# Editing a nanobody against a Microbacterium excisionase family protein

The surface this nanobody covered was made of helices and neighbouring loops, with hydrophobic side chains lying among charged ones. It belonged to an excisionase family DNA binding protein from Microbacterium.

Target sequence: MTRTAIGEVLPDILFVPEVAERLRRSVDSVRWLINTKQLKAAKLGGRVCVRSSDLEKFIEDAFAEAS

Starting nanobody: QLQLQESGPGLVKPSETLSLTCTVSGGSDGSYFTLYGWIRQPPGKGLEWIGHIIEGFSPRYNPSLENRVTISVDTSKNQFSLKLSSVTAADTAVYYCARGELNLDTMELRSYRGQGTLVTVSS

Folding the sequences together gives this model.
């Protein structure tokens, strides 16, 4: 569990709908990011999931690349 | 149009805590993923990154300052803040707040920086 800067508890593993909510993108858009290897993902019990640390790195990298 | 304004004391005594607030006005429509940051420029030197918070994630700080720095966000007041503890003369600088807005669908980045506020550390 990771605590965010505003006190929210971020679970260690997120499934695609939760990733979409956090990124403010559609489920299809998140699946596209995973399929194109822009967002690292794994499978847990046959479901696609993303580690919160990998999601954080994706966002940090996006800000760095855009600047 | 979105604007940032730094506020806080311009004079801080050594060993005390420097405290600044950035007030955001003009607001975006909320479709952007937001970064809240602080940078500073000591006299005669270049810009130095202090730290930032990306919405929904843990803060990141300059390693040289990380044991003395706290950045926090109050979205209900459209404000974010900097606290730098145990200041010395080396912390005298112009301090700027910064905001990044990233649209993850387009990868468009909009960047904003305040006008800056001089903070002097002196007895």
């Amino acid at each position: 569990m990771t605590r965010t800067a505003i006190g929210e508890v971020l679970p260690d593993i997120l499934f695609v709908p939760e990733v979409a909510e956090r990124l403010r993108r559609s489920v299809d858009s998140v699946r596209w990011l995973i399929n194109t290897k822009q967002l690292k993902a794994a499978k847990l019990g046959g479901r696609v999931c993303v580690r919160s640390s990998d999601l954080e790195k994706f966002i940090e990298d996006a800000f760095a690349e855009a600047s | 149009q979105l604007q940032l304004q730094e506020s806080g004391p311009g004079l801080v005594k050594p060993s005390e805590t420097l405290s600044l607030t950035c007030t955001v006005s003009g607001g975006s429509d909320g479709s952007y993923f937001t970064l809240y940051g602080w940078i500073r420029q000591p006299p005669g030197k270049g810009l130095e990154w202090i730290g930032h918070i990306i919405e929904g994630f843990s803060p990141r700080y300059n390693p040289s300052l990380e044991n003395r720095v706290t950045i926090s966000v109050d979205t209900s007041k459209n404000q974010f803040s900097l606290k730098l503890s145990s200041v010395t003369a080396a912390d005298t600088a112009v301090y700027y707040c910064a905001r990044g807005e990233l649209n993850l669908d387009t990868m468009e980045l909009r960047s904003y920086r305040g006008q800056g506020t001089l903070v002097t550390v002196s007895s």

Every structure and outcome here was predicted computationally, and none was tested experimentally. Numbering runs sequentially along each chain, without an antibody scheme, and CDR1 to CDR3 are the binder's recognition loops. The starting design, which could not be placed reliably on the target, was the first running best.

## G to S at position 30

This CDR1 glycine had no dependable contacts. The mutant was predicted to grip the target about as firmly as the running best, and was set aside. The serine only grazed target R24, probably too little to anchor the binder.

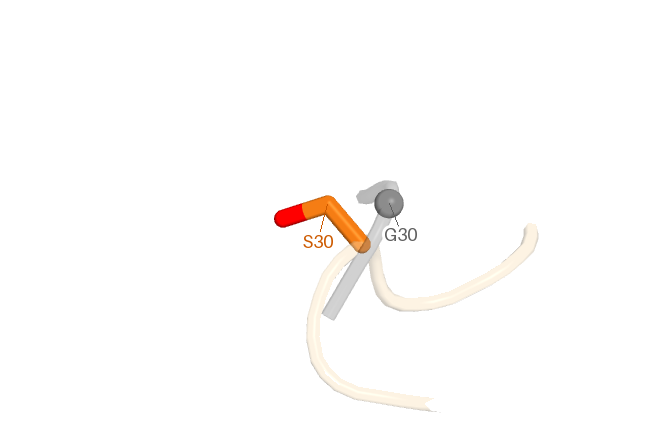
G to S at position 30, old side chain gray and new orange; target residues, blue in close-ups, are too distant to appear. Only one of the repeated predictions is pictured each time, with dashes for its possible hydrogen bonds; only those that persist from model to model count as bonds in the text.

## S to G at position 58 and L to I at position 104

Neither the CDR2 serine nor the CDR3 leucine had assignable contacts. The pair was predicted to be roughly affinity-neutral and was dropped. The binder's placement stayed uncertain, leaving nothing structural to interpret.

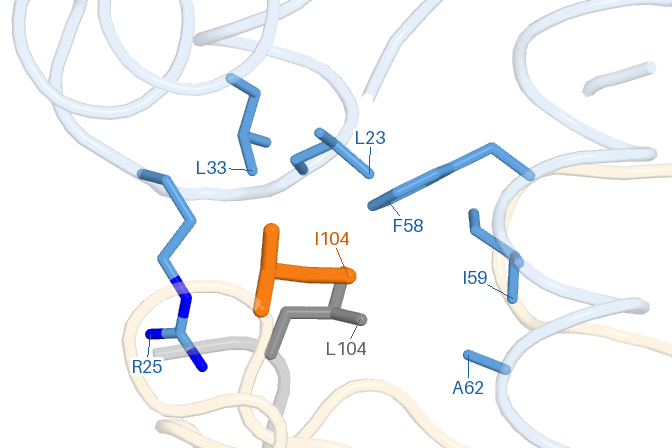
L to I at position 104, with target L23, R25, L33, F58, I59 and A62.

## H to K at position 52

This CDR2 histidine likewise had no clear partner. The edit produced far tighter predicted binding, and the mutant became the running best. The lysine formed a salt bridge with target E60. Longer than histidine and more reliably positive, it probably reached the carboxylate and fixed the binder's orientation.

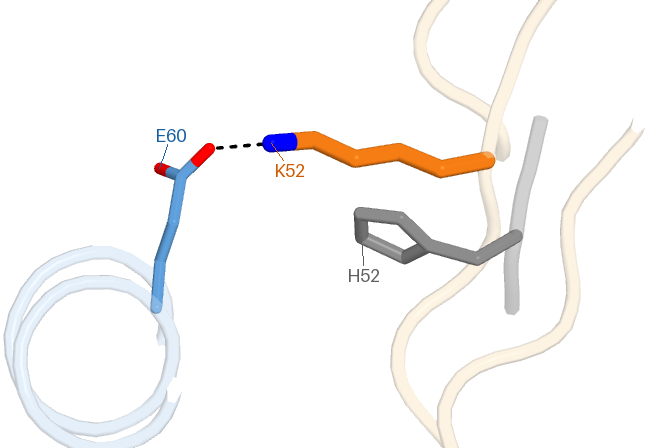
H to K at position 52, with target E60.

## E to R at position 55

The CDR2 glutamate had formed a salt bridge with target R24. Reversing its charge made the modelled binding worse, so glutamate stayed. Arginine found no lasting partner, and binder Y32 lost its backbone hydrogen bond to target R24. The two arginines may have repelled each other.

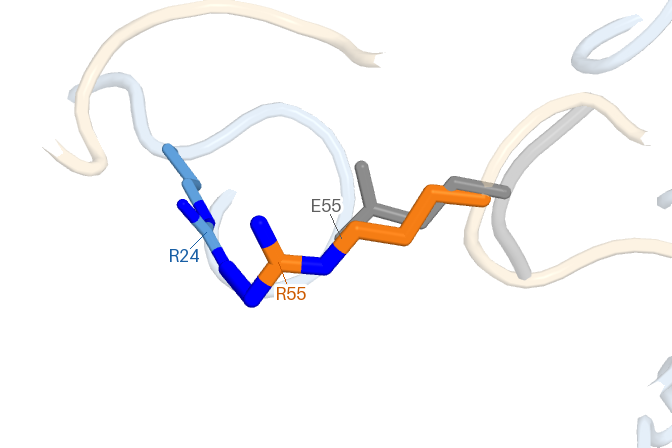
E to R at position 55, with target R24.

## Y to G at position 32 and K to H at position 52

The CDR1 tyrosine's backbone had hydrogen-bonded to target R24, while the lysine paired with target E60. This mutant was predicted to grip far less firmly and was discarded. Glycine kept the backbone bond, but histidine only brushed E60. Despite new contacts elsewhere, binder F57 lost its bond to target A5, and binder M107 left target A66. The earlier single edit at 52 suggested the missing salt bridge was largely responsible, although glycine may have contributed.

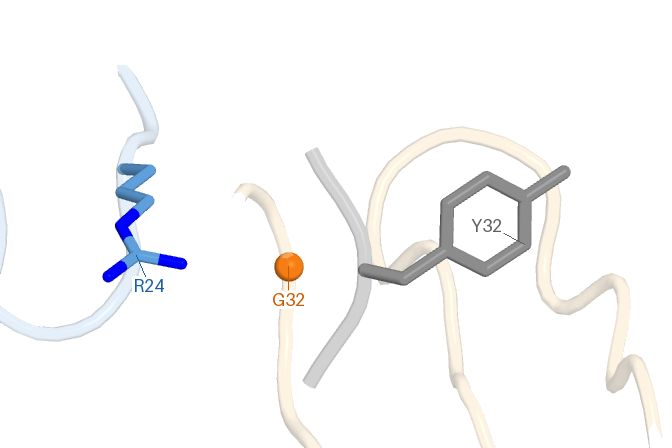
Y to G at position 32, with target R24.

## F to L at position 57

This CDR2 phenylalanine had rested against target L55, E56 and I59, its backbone bonded to that of target A5. The edit was computed to be strongly affinity-reducing and was rejected. Leucine retained only E56 and I59. Other contacts appeared, but binder K52 lost its salt bridge and binder S58 its hydrogen bond to target R3. The broad ring probably seated the whole loop.

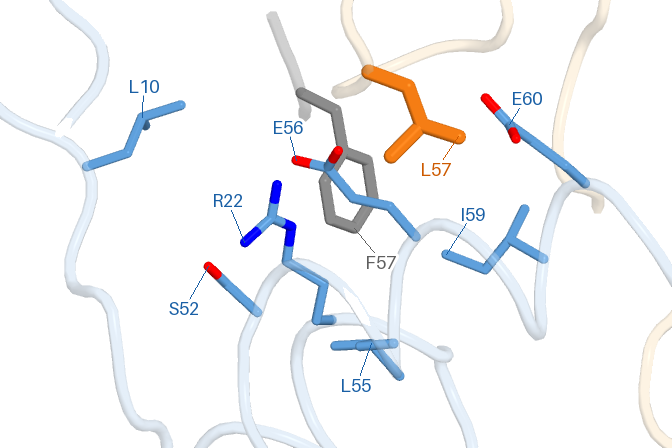
F to L at position 57, with target L10, R22, S52, L55, E56, I59 and E60.

## L to G at position 35 and G to R at position 100

The CDR1 leucine had leaned on target F63, which the CDR3 glycine just skimmed. Together the edits produced far weaker predicted binding, and neither was kept. No reliable arrangement remained. Lost hydrophobic packing, crowding by arginine or both could have been responsible.

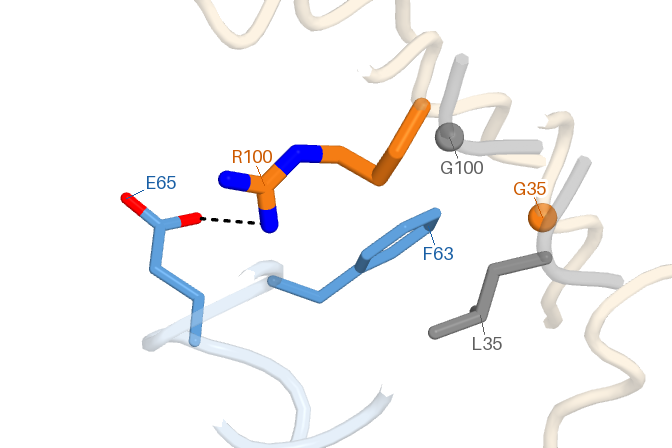
L to G at position 35 and G to R at position 100, with target F63 and E65.

## S to W at position 31 and M to I at position 107

The CDR1 serine had lightly touched target R24, and the CDR3 methionine had spanned target A62, E65 and A66. The pair made the binder bind worse in prediction and was dropped. Tryptophan lay against R24 and binder L104 gained target L23, but isoleucine reached only A66. That shorter reach may have outweighed the gains, though this mutant could not separate the edits.

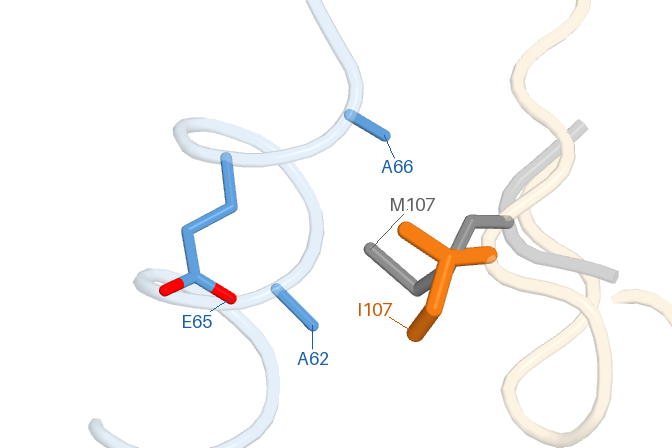
M to I at position 107, with target A62, E65 and A66.

## E to A at position 55

This edit trimmed the glutamate that paired with target R24. It yielded a looser predicted grip, and the running best stood. Alanine held no stable contact, and binder Y32 again lost its bond to R24. Since neutral and positive replacements both suffered, the missing salt bridge was a likelier explanation than repulsion alone.

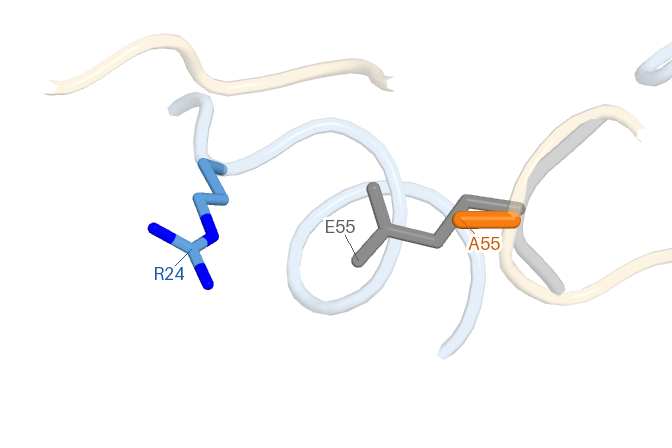
E to A at position 55, with target R24.

## S to A at position 111

This CDR3 serine had made no persistent target contact. The edit was computed to be about affinity-neutral and was not carried forward. Alanine made none either, suggesting that the hydroxyl mattered little to the interface.

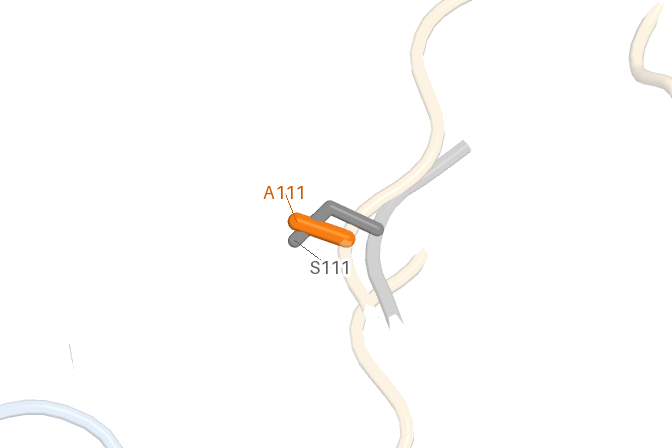
S to A at position 111, with no target residue near enough to draw.

## F to W at position 33

The CDR1 phenylalanine had nestled among target R22, L23, I59 and F63. Tryptophan produced far weaker predicted binding and was rejected. The binder could no longer be placed with confidence, perhaps because the double ring was too large for the space.

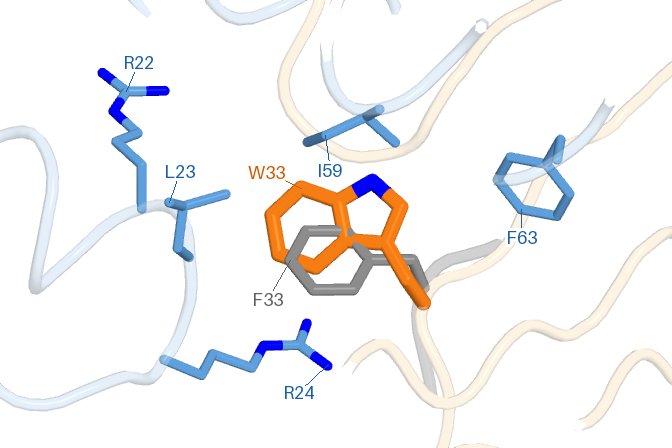
F to W at position 33, with target R22, L23, R24, I59 and F63.

## G to A at position 56

This CDR2 glycine had made glancing contact with target T4, L10 and R22. Adding a methyl group made the modelled binding far worse, so glycine stayed. The complex lost its defined arrangement. Glycine fits tight spaces and permits backbone angles that other residues resist, and either property may have mattered.

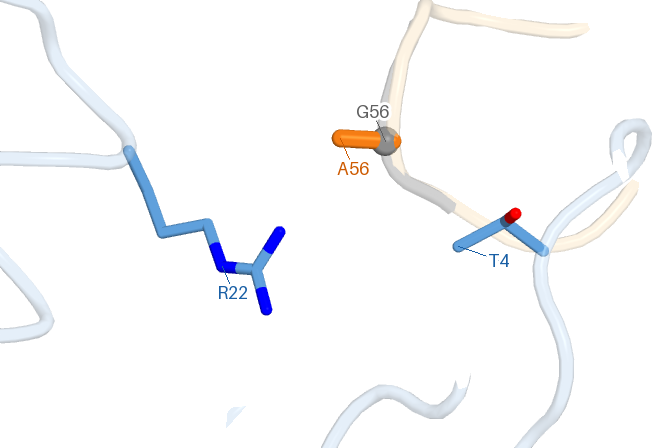
G to A at position 56, with target T4 and R22.

## L to M at position 35 and G to H at position 56

The leucine had pressed against target F63, and the glycine had skimmed target T4, L10 and R22. The mutant was predicted to hold the target far less firmly and was discarded. Its contacts could not be assigned. Given the alanine result, histidine at 56 was the likelier cause, while methionine's effect remained unknown.

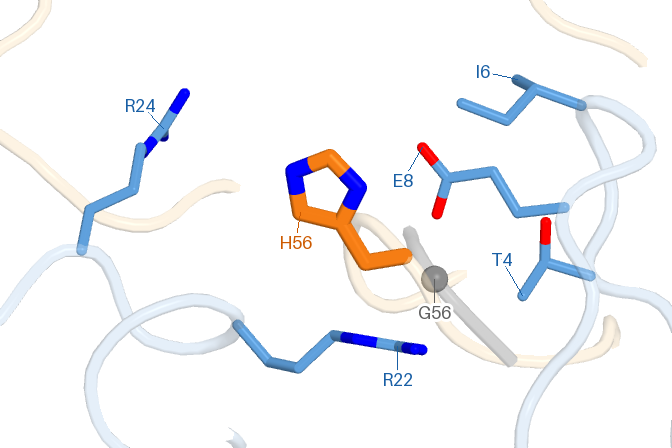
G to H at position 56, with target T4, I6, E8, R22 and R24.

## G to S at position 30 and D to Q at position 105

The glycine's backbone had bonded to target R24, and the CDR3 aspartate had formed a salt bridge with target R25. The pair was predicted to be affinity-enhancing, and both edits entered the running best. Serine preserved the backbone bond, while glutamine lay along R25. These contacts did not explain the gain. Serine alone had been neutral, but in a poorly placed binder, so neither edit could take the credit.

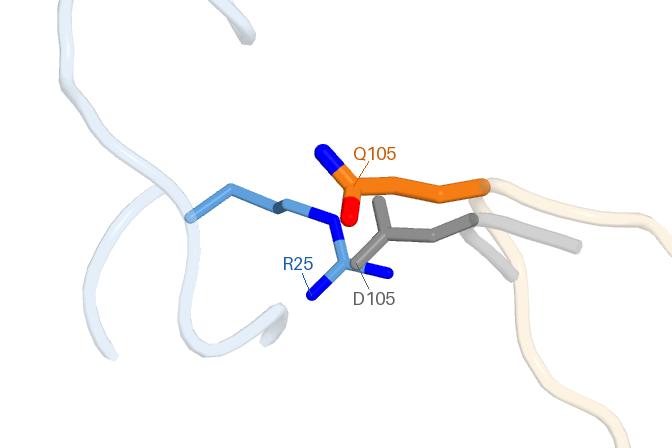
D to Q at position 105, with target R25.

## I to A at position 54

The CDR2 isoleucine had covered target I59 and E60. Shortening it produced far weaker computed binding, so isoleucine was retained. No trustworthy placement survived, suggesting that alanine left a gap against the target helix.

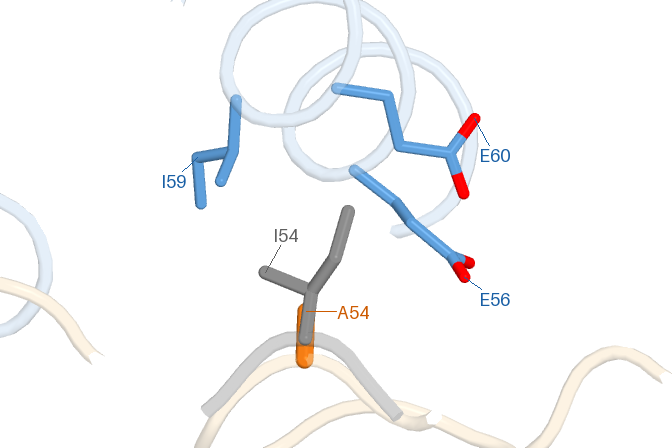
I to A at position 54, with target E56, I59 and E60.

## M to V at position 107

The methionine had stretched across target A62, E65 and A66. Valine made the predicted binding worse and was not kept. It touched only A66, and binder Q105 lost contact with target R25. Like isoleucine earlier, this branched side chain probably lacked methionine's flexible reach.

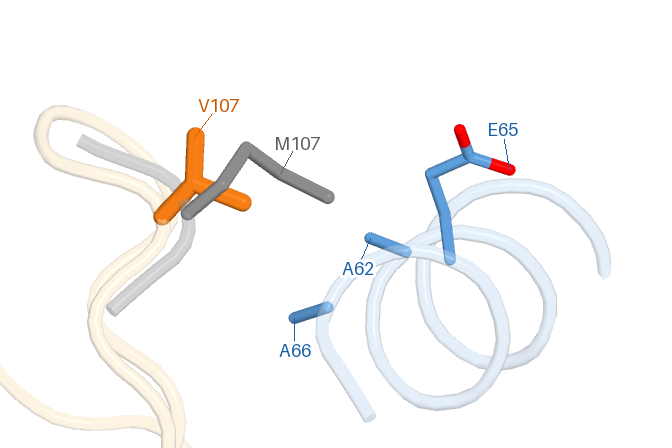
M to V at position 107, with target A62, E65 and A66.

## Q to Y at position 105

The glutamine had rested on target R25. Tyrosine yielded a less firm predicted grip, leaving the running best unchanged. It kept that packing and added a hydrogen bond to the backbone of target R24, so the contacts did not account for the decline.

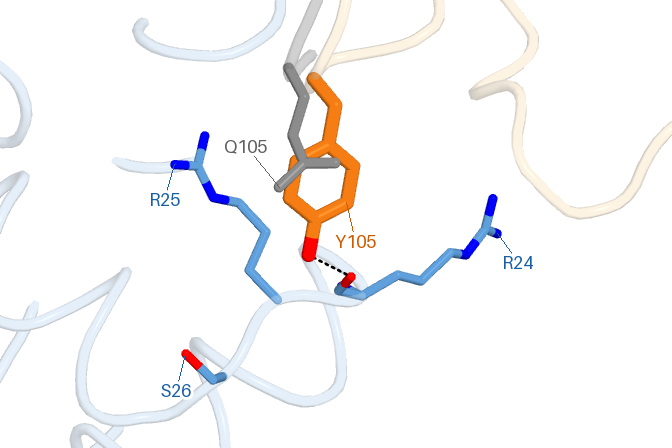
Q to Y at position 105, with target R24, R25 and S26.

## F to I at position 33

In the running best, this phenylalanine had contacted target R22, L23 and I59. The edit was predicted to enhance affinity and was adopted. Isoleucine kept L23 and I59. Binder G56 gained a backbone hydrogen bond to target R22, binder F57 reached target S52, and binder L104 met target L23. Read alongside tryptophan, this suggested that a smaller hydrophobic residue let neighbouring loops settle closer.

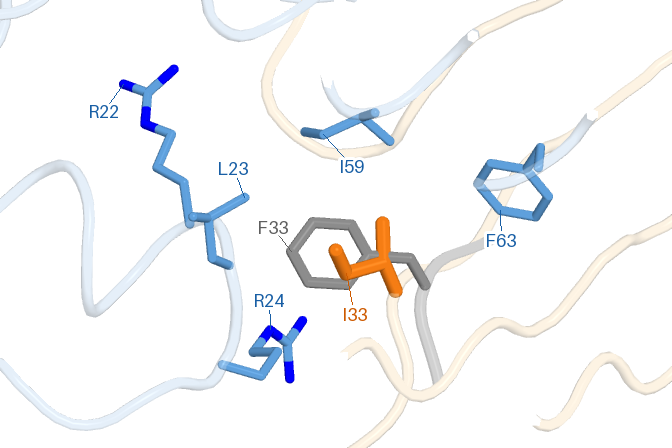
F to I at position 33, with target R22, L23, R24, I59 and F63.

## What this target wants from a binder

That last mutant was the best overall, predicted to bind far better than the start and with a confidently modelled interface. It carried S30, I33, K52 and Q105.

Final nanobody: QLQLQESGPGLVKPSETLSLTCTVSGGSDSSYITLYGWIRQPPGKGLEWIGKIIEGFSPRYNPSLENRVTISVDTSKNQFSLKLSSVTAADTAVYYCARGELNLQTMELRSYRGQGTLVTVSS

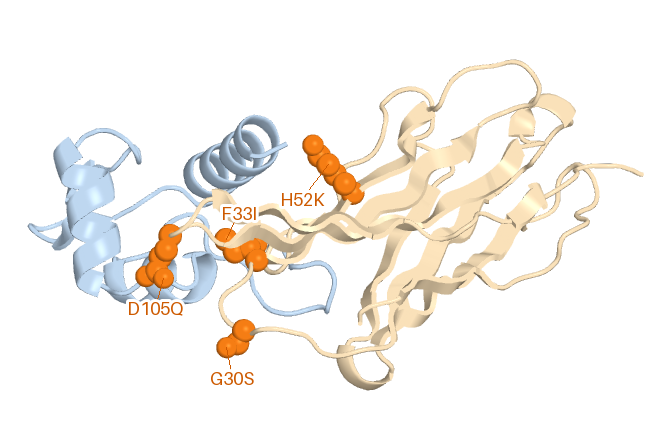
The final complex, target pale blue and binder pale orange, with side chains that differ from the start as orange spheres.

The predictions favored closely fitted hydrophobic packing around target L23, I59 and F63. On the binder, that meant isoleucine at 33 and 54, phenylalanine at 57 and probably leucine at 35, with a long methionine at 107 reaching target A62, E65 and A66. They also favored two charge pairs, binder K52 with target E60 and binder E55 with target R24. Beside target R25, a neutral glutamine at 105 sufficed.

The edits to avoid, by these predictions, were enlarging 33, shortening 54, 57 or 107, removing the charge at 52 or 55, putting tyrosine at 105, and replacing the glycine at 56, where even a methyl group was costly.